Engineer: How does a binder grip helices where greasy side chains sit among charged ones? That is the problem posed by this site on PTS sugar transporter subunit IIB from Naasia.

Target: MARVLIVCVAGVSGTFLARRIRALDAELQPVVVPLDSVPEEAAHCDAVLVAPQLAERLDSVRILVGEAPVGLLPPTAFGADGASAAVAQARELLAAASYRGTPIPETKE

Starting nanobody, numbered sequentially: QVQLQESGGGLVQAGGSLRLSCAASGSVSSIDAMGWYRQAPGKQREFVAISAGWLDKVAGSVKGRFTISRDNAKNTVYLQMNSLEPEDTAVYYCNVKRPGAQYWGQGTQVTVSA

The predicted pose of the binder on its target:
């Protein structure tokens, strides 16, 4: 199973989207987190999807995440039919990440 | 390239304190975030703390005990670790991030005896 963070603003729930994603793809384990929880939760994640309300913070999320792939959800992803697009995007991010092994901590190159 | 030098690790009894330092040198302009991760033998590396301009955060397991601070003029991040427990025993790695890149220190051992 692949652990996928869904990063949302406070007061906006990704729980509905997460439930729909789990229903569409049992290999995905979505976890809804606010932005300030990203540093802790991203250490254990395989990919990150950012809610459209945080589009202006996308680079901040990438910095906090480190090496996991990060994508921005379209505004429609939180609508009634948007979960399949979120699943497709998660799968695309996971596929891209599989070409690179996760490096062990080491000095810079 | 960025070089990282950690210091401040060691052996301490439970309940004690340590302060870790990590100084970045080399191509240090535009470092966006500095932080700490740790790895105990046989476990995955886990997040400890990060300082990223608009956000300073510590892991839930160390909240109230560990404090991160940063001196941007010196490109140095500090981790104050109080009320240490044997479960905090690990190699602590400094981490710095900039757009498109991140860098890791060599690690410093922290050992907390009962």
């Amino acid at each position: 199973m692949a652990r996928v963070l869904i990063v949302c603003v406070a007061g906006v729930s990704g729980t509905f989207l997460a439930r729909r994603i789990r229903a569409l793809d049992a290999e995905l384990q979505p976890v809804v987190v606010p932005l300030d929880s990203v540093p802790e939760e991203a250490a254990h994640c395989d990919a990150v999807l950012v809610a459209p309300q945080l589009a202006e913070r996308l680079d901040s999320v990438r910095i906090l995440v480190g090496e996991a792939p990060v994508g921005l959800l379209p505004p429609t992803a939180f609508g009634a039919d948007g979960a399949s697009a979120a699943v497709a995007q998660a799968r695309e991010l996971l596929a891209a990440a599989s070409y690179r092994g996760t490096p062990i901590p080491e000095t810079k190159e | 390239q960025v070089q990282l030098q950690e210091s401040g690790g060691g052996l301490v009894q439970a309940g004690g304190s340590l302060r870790l330092s990590c100084a970045a040198s080399g191509s240090v302009s535009s470092i966006d975030a500095m932080g700490w991760y740790r790895q105990a033998p046989g476990k995955q590396r886990e997040f400890v703390a990060i300082s990223a301009g608009w956000l300073d955060k510590v892991a839930g397991s160390v909240k109230g005990r560990f404090t991160i601070s940063r001196d941007n003029a010196k490109n140095t991040v500090y981790l104050q670790m109080n009320s240490l427990e044997p479960e905090d025993t690990a190699v602590y790695y400094c981490n710095v991030k900039r757009p498109g890149a991140q860098y890791w220190g060599q690690g410093t051992q922290v050992t907390v005896s009962a």

Analyst: It must cover the hydrophobic surface without stranding charges. At the start, binder CDR2 residues Ile50, Trp54 and Leu55 lie against target Asp36, Pro39, Ser60 and Leu64, while CDR3 reaches target Gly66 and Glu67. Every structure and binding outcome here is computed, not measured.

Engineer: What happens to affinity with binder swaps Trp54→Leu, Lys57→Arg and Tyr103→Trp?

Analyst: Predicted affinity falls sharply, and no reliable pose emerges. Trp54 had covered target Ser60 and Leu64, whereas Lys57 only grazed the target and Tyr103 had no steady contact. Losing the ring may matter, but three swaps share the blame.

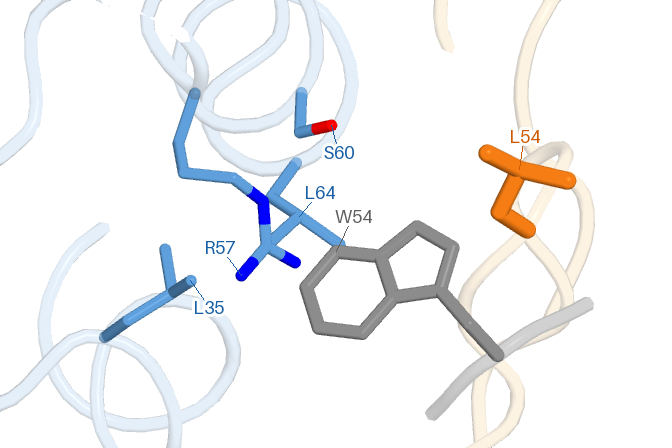
Trp54→Leu near target Ser60 and Leu64, with the old side chain gray, the new one orange and target residues blue. Here and below, any dashes link polar atoms that lie close in one sampled model; a bond that most other predictions lack is treated as absent in the text.

Engineer: Gain, loss or no change from Leu55→Glu?

Analyst: A predicted loss. Leucine rested on target Asp36 and Leu64; glutamate merely brushes target Arg57, and the binder shifts, picking up contacts elsewhere. A carboxylate probably sits poorly between another acid and a hydrophobic side chain.

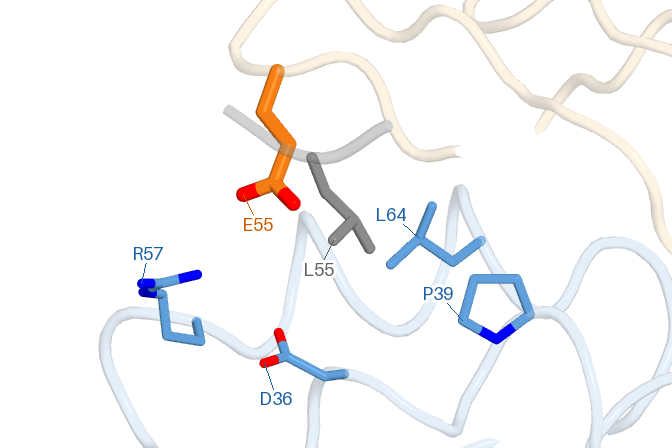
Leu55→Glu near target Asp36, Arg57 and Leu64.

Engineer: What is your best estimate for Trp54→Phe?

Analyst: It strengthens binding, by this estimate, and becomes the incumbent. Phenylalanine keeps target Ser60 and Leu64 and adds Ile63. The smaller, wholly nonpolar ring seems to fit this helix better.

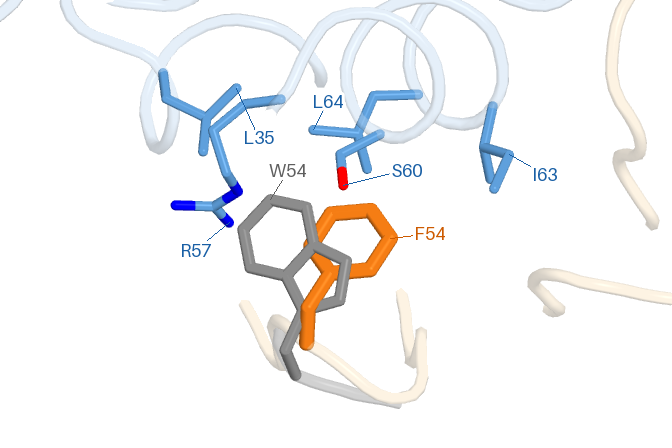
Trp54→Phe near target Ser60, Ile63 and Leu64.

Engineer: Will the target be bound less tightly after Phe54→Leu?

Analyst: Yes, far less tightly in the prediction, with no dependable pose. Leucine is hydrophobic too, so the contact with target Ile63 and Leu64 apparently needs a ring's broad, flat face.

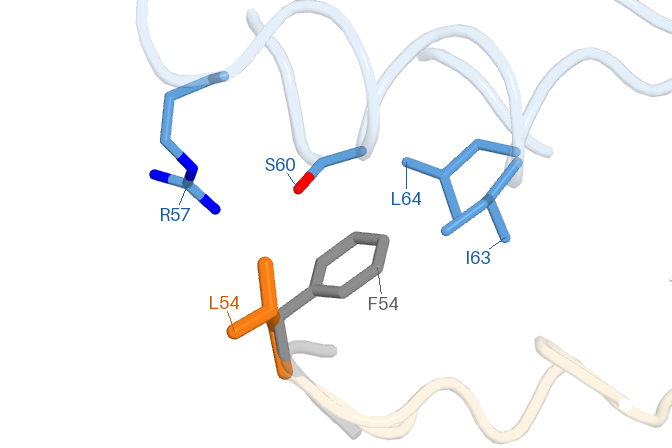
Phe54→Leu laid onto the earlier pose, near target Ser60, Ile63 and Leu64.

Engineer: True or false: Leu55→Trp would boost affinity.

Analyst: False; predicted affinity goes down. Tryptophan meets the same target residues as leucine, Asp36, Pro39 and Leu64, and binder Gln102 gains a backbone hydrogen bond to target Glu67. Those contacts don't explain the loss, though the bulk may fit awkwardly.

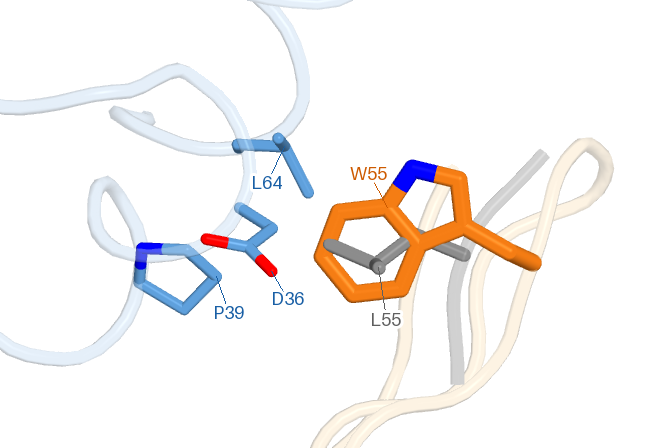
Leu55→Trp near target Asp36, Pro39 and Leu64.

Engineer: What happens with Ala33→Gly in CDR1?

Analyst: Predicted affinity holds about steady, so the incumbent keeps alanine. Both residues only skim target Ile63, suggesting that the methyl group contributes little.

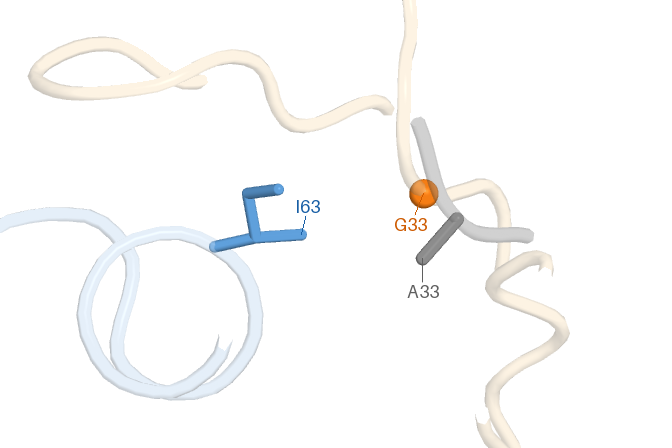
Ala33→Gly near target Ile63.

Engineer: Gain, loss or no change from Ala33→Val?

Analyst: A large predicted loss. The light touch on target Ile63 gives way to an uncertain pose. Since glycine is tolerated, this position probably lacks room for a branched side chain.

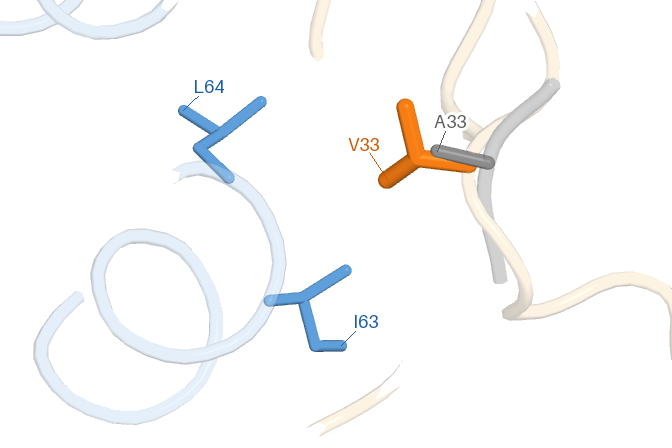
Ala33→Val near target Ile63 and Leu64.

Engineer: How do you estimate Asp32→Phe, Phe54→Glu and Pro99→Phe together?

Analyst: They greatly weaken binding, by this estimate, and leave no credible pose. All three original residues, one from each CDR, touched target Ile63. Charge at 54 is a plausible culprit, but so is crowding from two new rings.

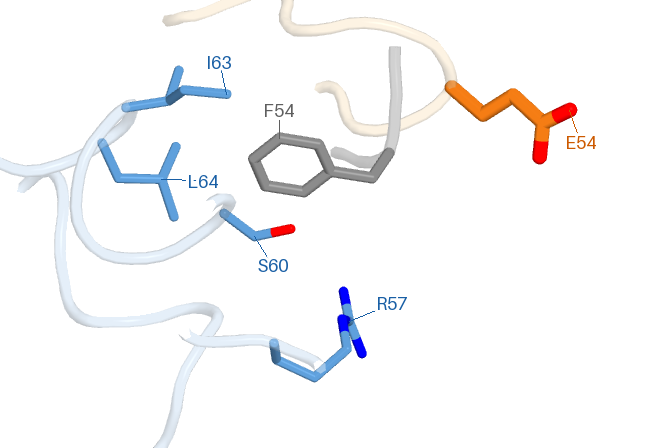
Phe54→Glu laid onto the earlier pose, near target Ser60, Ile63 and Leu64.

Engineer: Is the target held less tightly after Lys57→Tyr in CDR2?

Analyst: Yes, much less tightly, as modelled. Lysine lay at the edge of target Asp36, while tyrosine leans on target Pro39. That new contact likely cannot replace a positive charge near the acidic target residues Asp36 and Glu40.

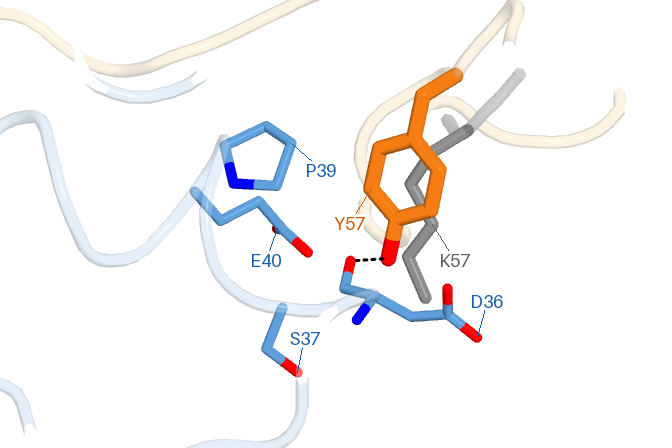
Lys57→Tyr near target Asp36, Pro39 and Glu40.

Engineer: True or false: Tyr103→Leu in CDR3 would raise affinity.

Analyst: True, predicted affinity goes up, and this variant is the new incumbent. Neither residue touches the target consistently, so the contacts offer no explanation.

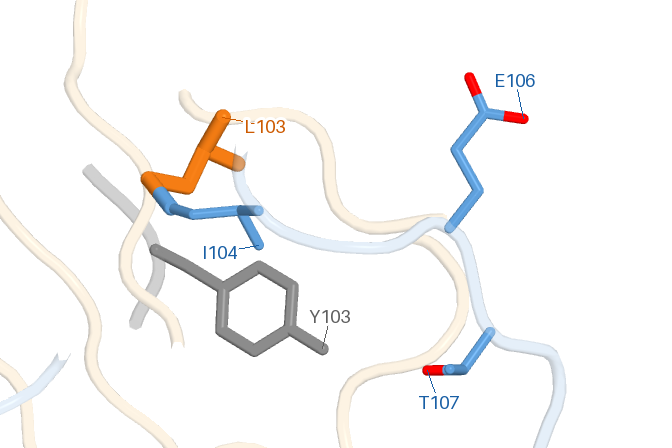
Tyr103→Leu with target Ile104, Glu106 and Thr107.

Engineer: What does Phe54→Tyr do to affinity?

Analyst: Predicted affinity falls steeply, and the binder has no trustworthy placement. Only a hydroxyl is added to the ring that lay on target Ser60, Ile63 and Leu64. Perhaps it clashes, or would be buried without a hydrogen-bond partner.

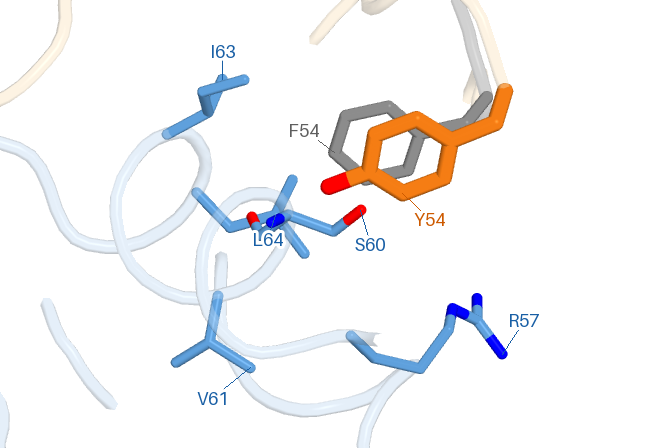
Phe54→Tyr near target Ser60, Ile63 and Leu64.

Engineer: Gain, loss or no change from Ser27→Thr, Ile50→Pro and Arg98→Tyr?

Analyst: A heavy predicted loss, with the pose unresolved. Ile50 had pressed on target Pro39, while Ser27 brushed target Glu109 and Arg98 brushed target Arg62 and Gly66. Proline could distort the strand leading into CDR2, but its effect isn't isolated.

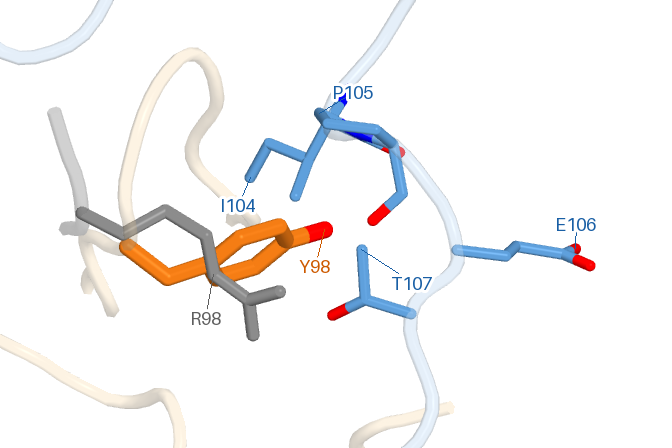
Arg98→Tyr laid onto the earlier pose, with target Ile104, Pro105, Glu106 and Thr107.

Engineer: Your estimate for Asp32→Ala, Phe54→Met and Leu55→Phe?

Analyst: Binding weakens, by this estimate. Ala32 and Phe55 keep their predecessors' partners, but Met54 retains only target Ser60, giving up Ile63 and Leu64. The binder shifts and makes new contacts, including a hydrogen bond to target His44. However, it loses those from Lys57 to the target's Asp36 backbone and from Gly100 and Ala101 to target Gly66. No single swap can be blamed.

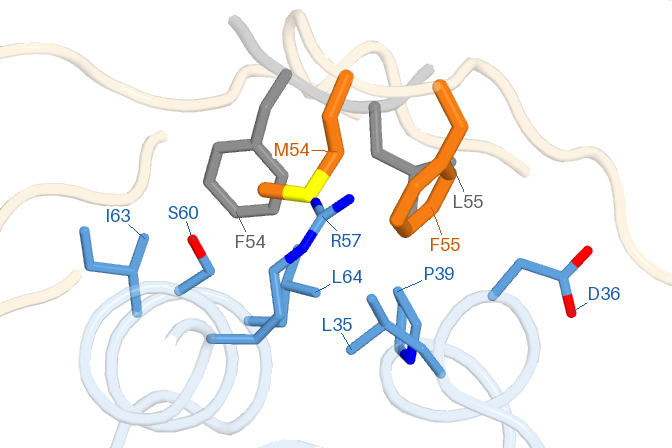
Leu55→Phe and Phe54→Met near target Asp36, Pro39, Ser60, Ile63 and Leu64.

Engineer: Will binding be looser after Ser29→Val, Asp32→Asn and Phe54→Thr?

Analyst: Yes, far looser in the prediction, which settles on no convincing pose. Ser29 had no steady partner, but Asp32 and Phe54 both met target Ile63. Threonine is probably too small and polar to replace the ring, though the other swaps may contribute.

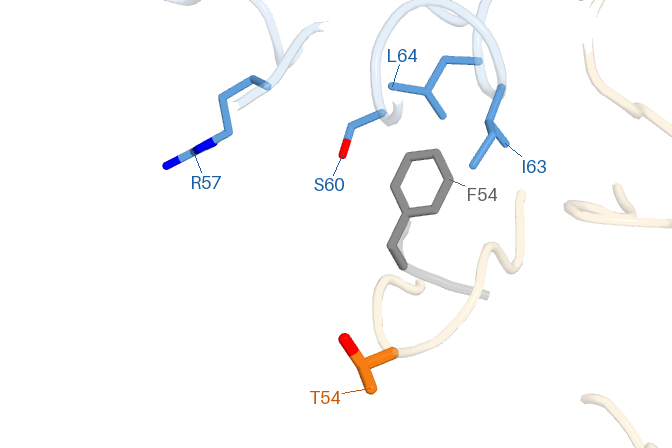
Phe54→Thr near target Ser60, Ile63 and Leu64.

Engineer: True or false: Ser29→Asn, Ile31→Lys and Leu103→Tyr would boost affinity.

Analyst: True, predicted affinity rises, and all three enter the incumbent, restoring the original Tyr103. None of these positions made steady contact before, and now only Lys31 grazes target Ile63. Binder Pro99 gains target Arg62, while binder Asp32 leaves Ile63. The loops may settle differently, but the credit belongs to the set.

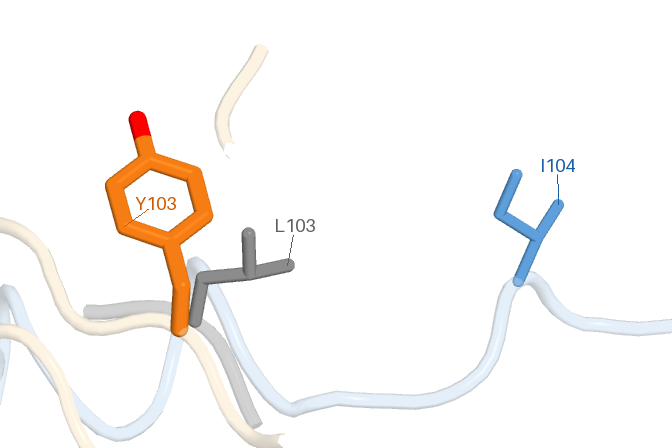
Leu103→Tyr with target Ile104.

Engineer: What happens with Leu55→Ala, Pro99→Tyr and Gly100→Ile?

Analyst: Predicted affinity drops a long way, and the pose becomes unreliable. Leu55 had covered target Asp36, Pro39 and Leu64, Pro99 sat on target Arg62 and Ile63, and Gly100 bonded backbone to backbone with target Gly66. Trimming the leucine and reshaping the CDR3 turn could each be costly.

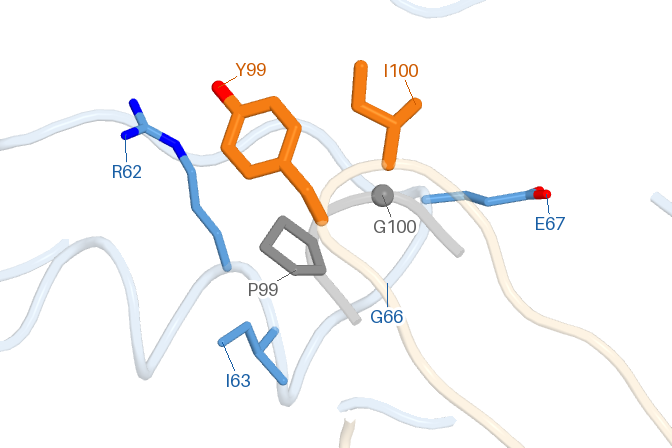
Pro99→Tyr and Gly100→Ile near target Arg62, Ile63, Gly66 and Glu67.

Engineer: Gain, loss or no change from Ile50→Phe?

Analyst: A large predicted loss. The ring keeps target Pro39 and reaches target Leu64, but binder Lys97 loses its own contact with Leu64. The extra bulk may displace a neighbor rather than fill empty space.

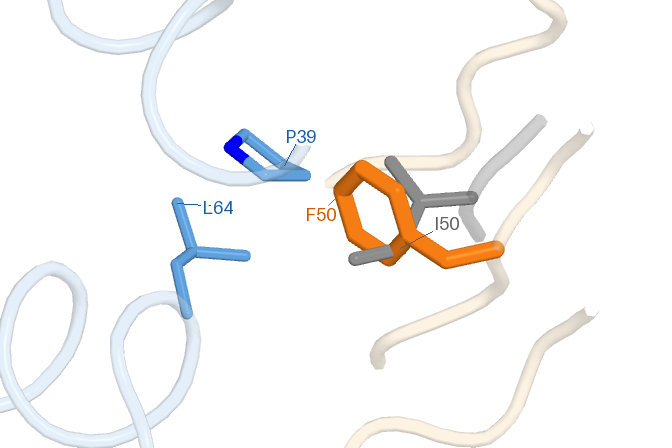
Ile50→Phe near target Pro39 and Leu64.

Engineer: Which design comes out best overall?

Analyst: The one carrying Ser29→Asn, Ile31→Lys and Trp54→Phe. It is predicted to bind far better than the start, with moderate confidence in its interface.

Final nanobody: QVQLQESGGGLVQAGGSLRLSCAASGSVNSKDAMGWYRQAPGKQREFVAISAGFLDKVAGSVKGRFTISRDNAKNTVYLQMNSLEPEDTAVYYCNVKRPGAQYWGQGTQVTVSA

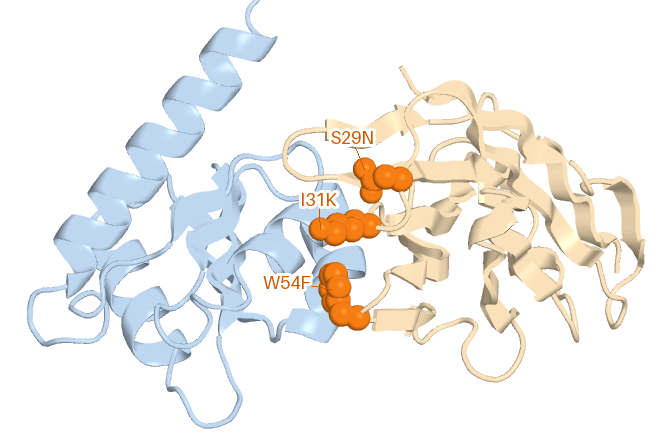
The final complex, with the target pale blue, the binder pale orange and side chains that differ from the start as orange spheres.

Engineer: So what does this target want from a binder?

Analyst: The predictions favor closely fitted hydrophobic side chains over target Pro39, Ile63 and Leu64. On the binder, that means a plain phenyl ring at 54, leucine at 55, isoleucine at 50 and a small residue at 33.

Around that core, binder Lys57 forms a salt bridge with target Asp36. In CDR3, Lys97 and Pro99 lie along the end of the target helix, Gly100 and Ala101 hydrogen-bond to the backbone of target Gly66, and Gln102 meets target Glu67. The framework adds Phe47 against target Pro39 and Glu40, and Gln44 and Arg45 at target His44.

The predictions argue against leucine or tyrosine at 54, an acid at 55, extra bulk at 33, 50 or 55, and trading the charge at 57 for a ring.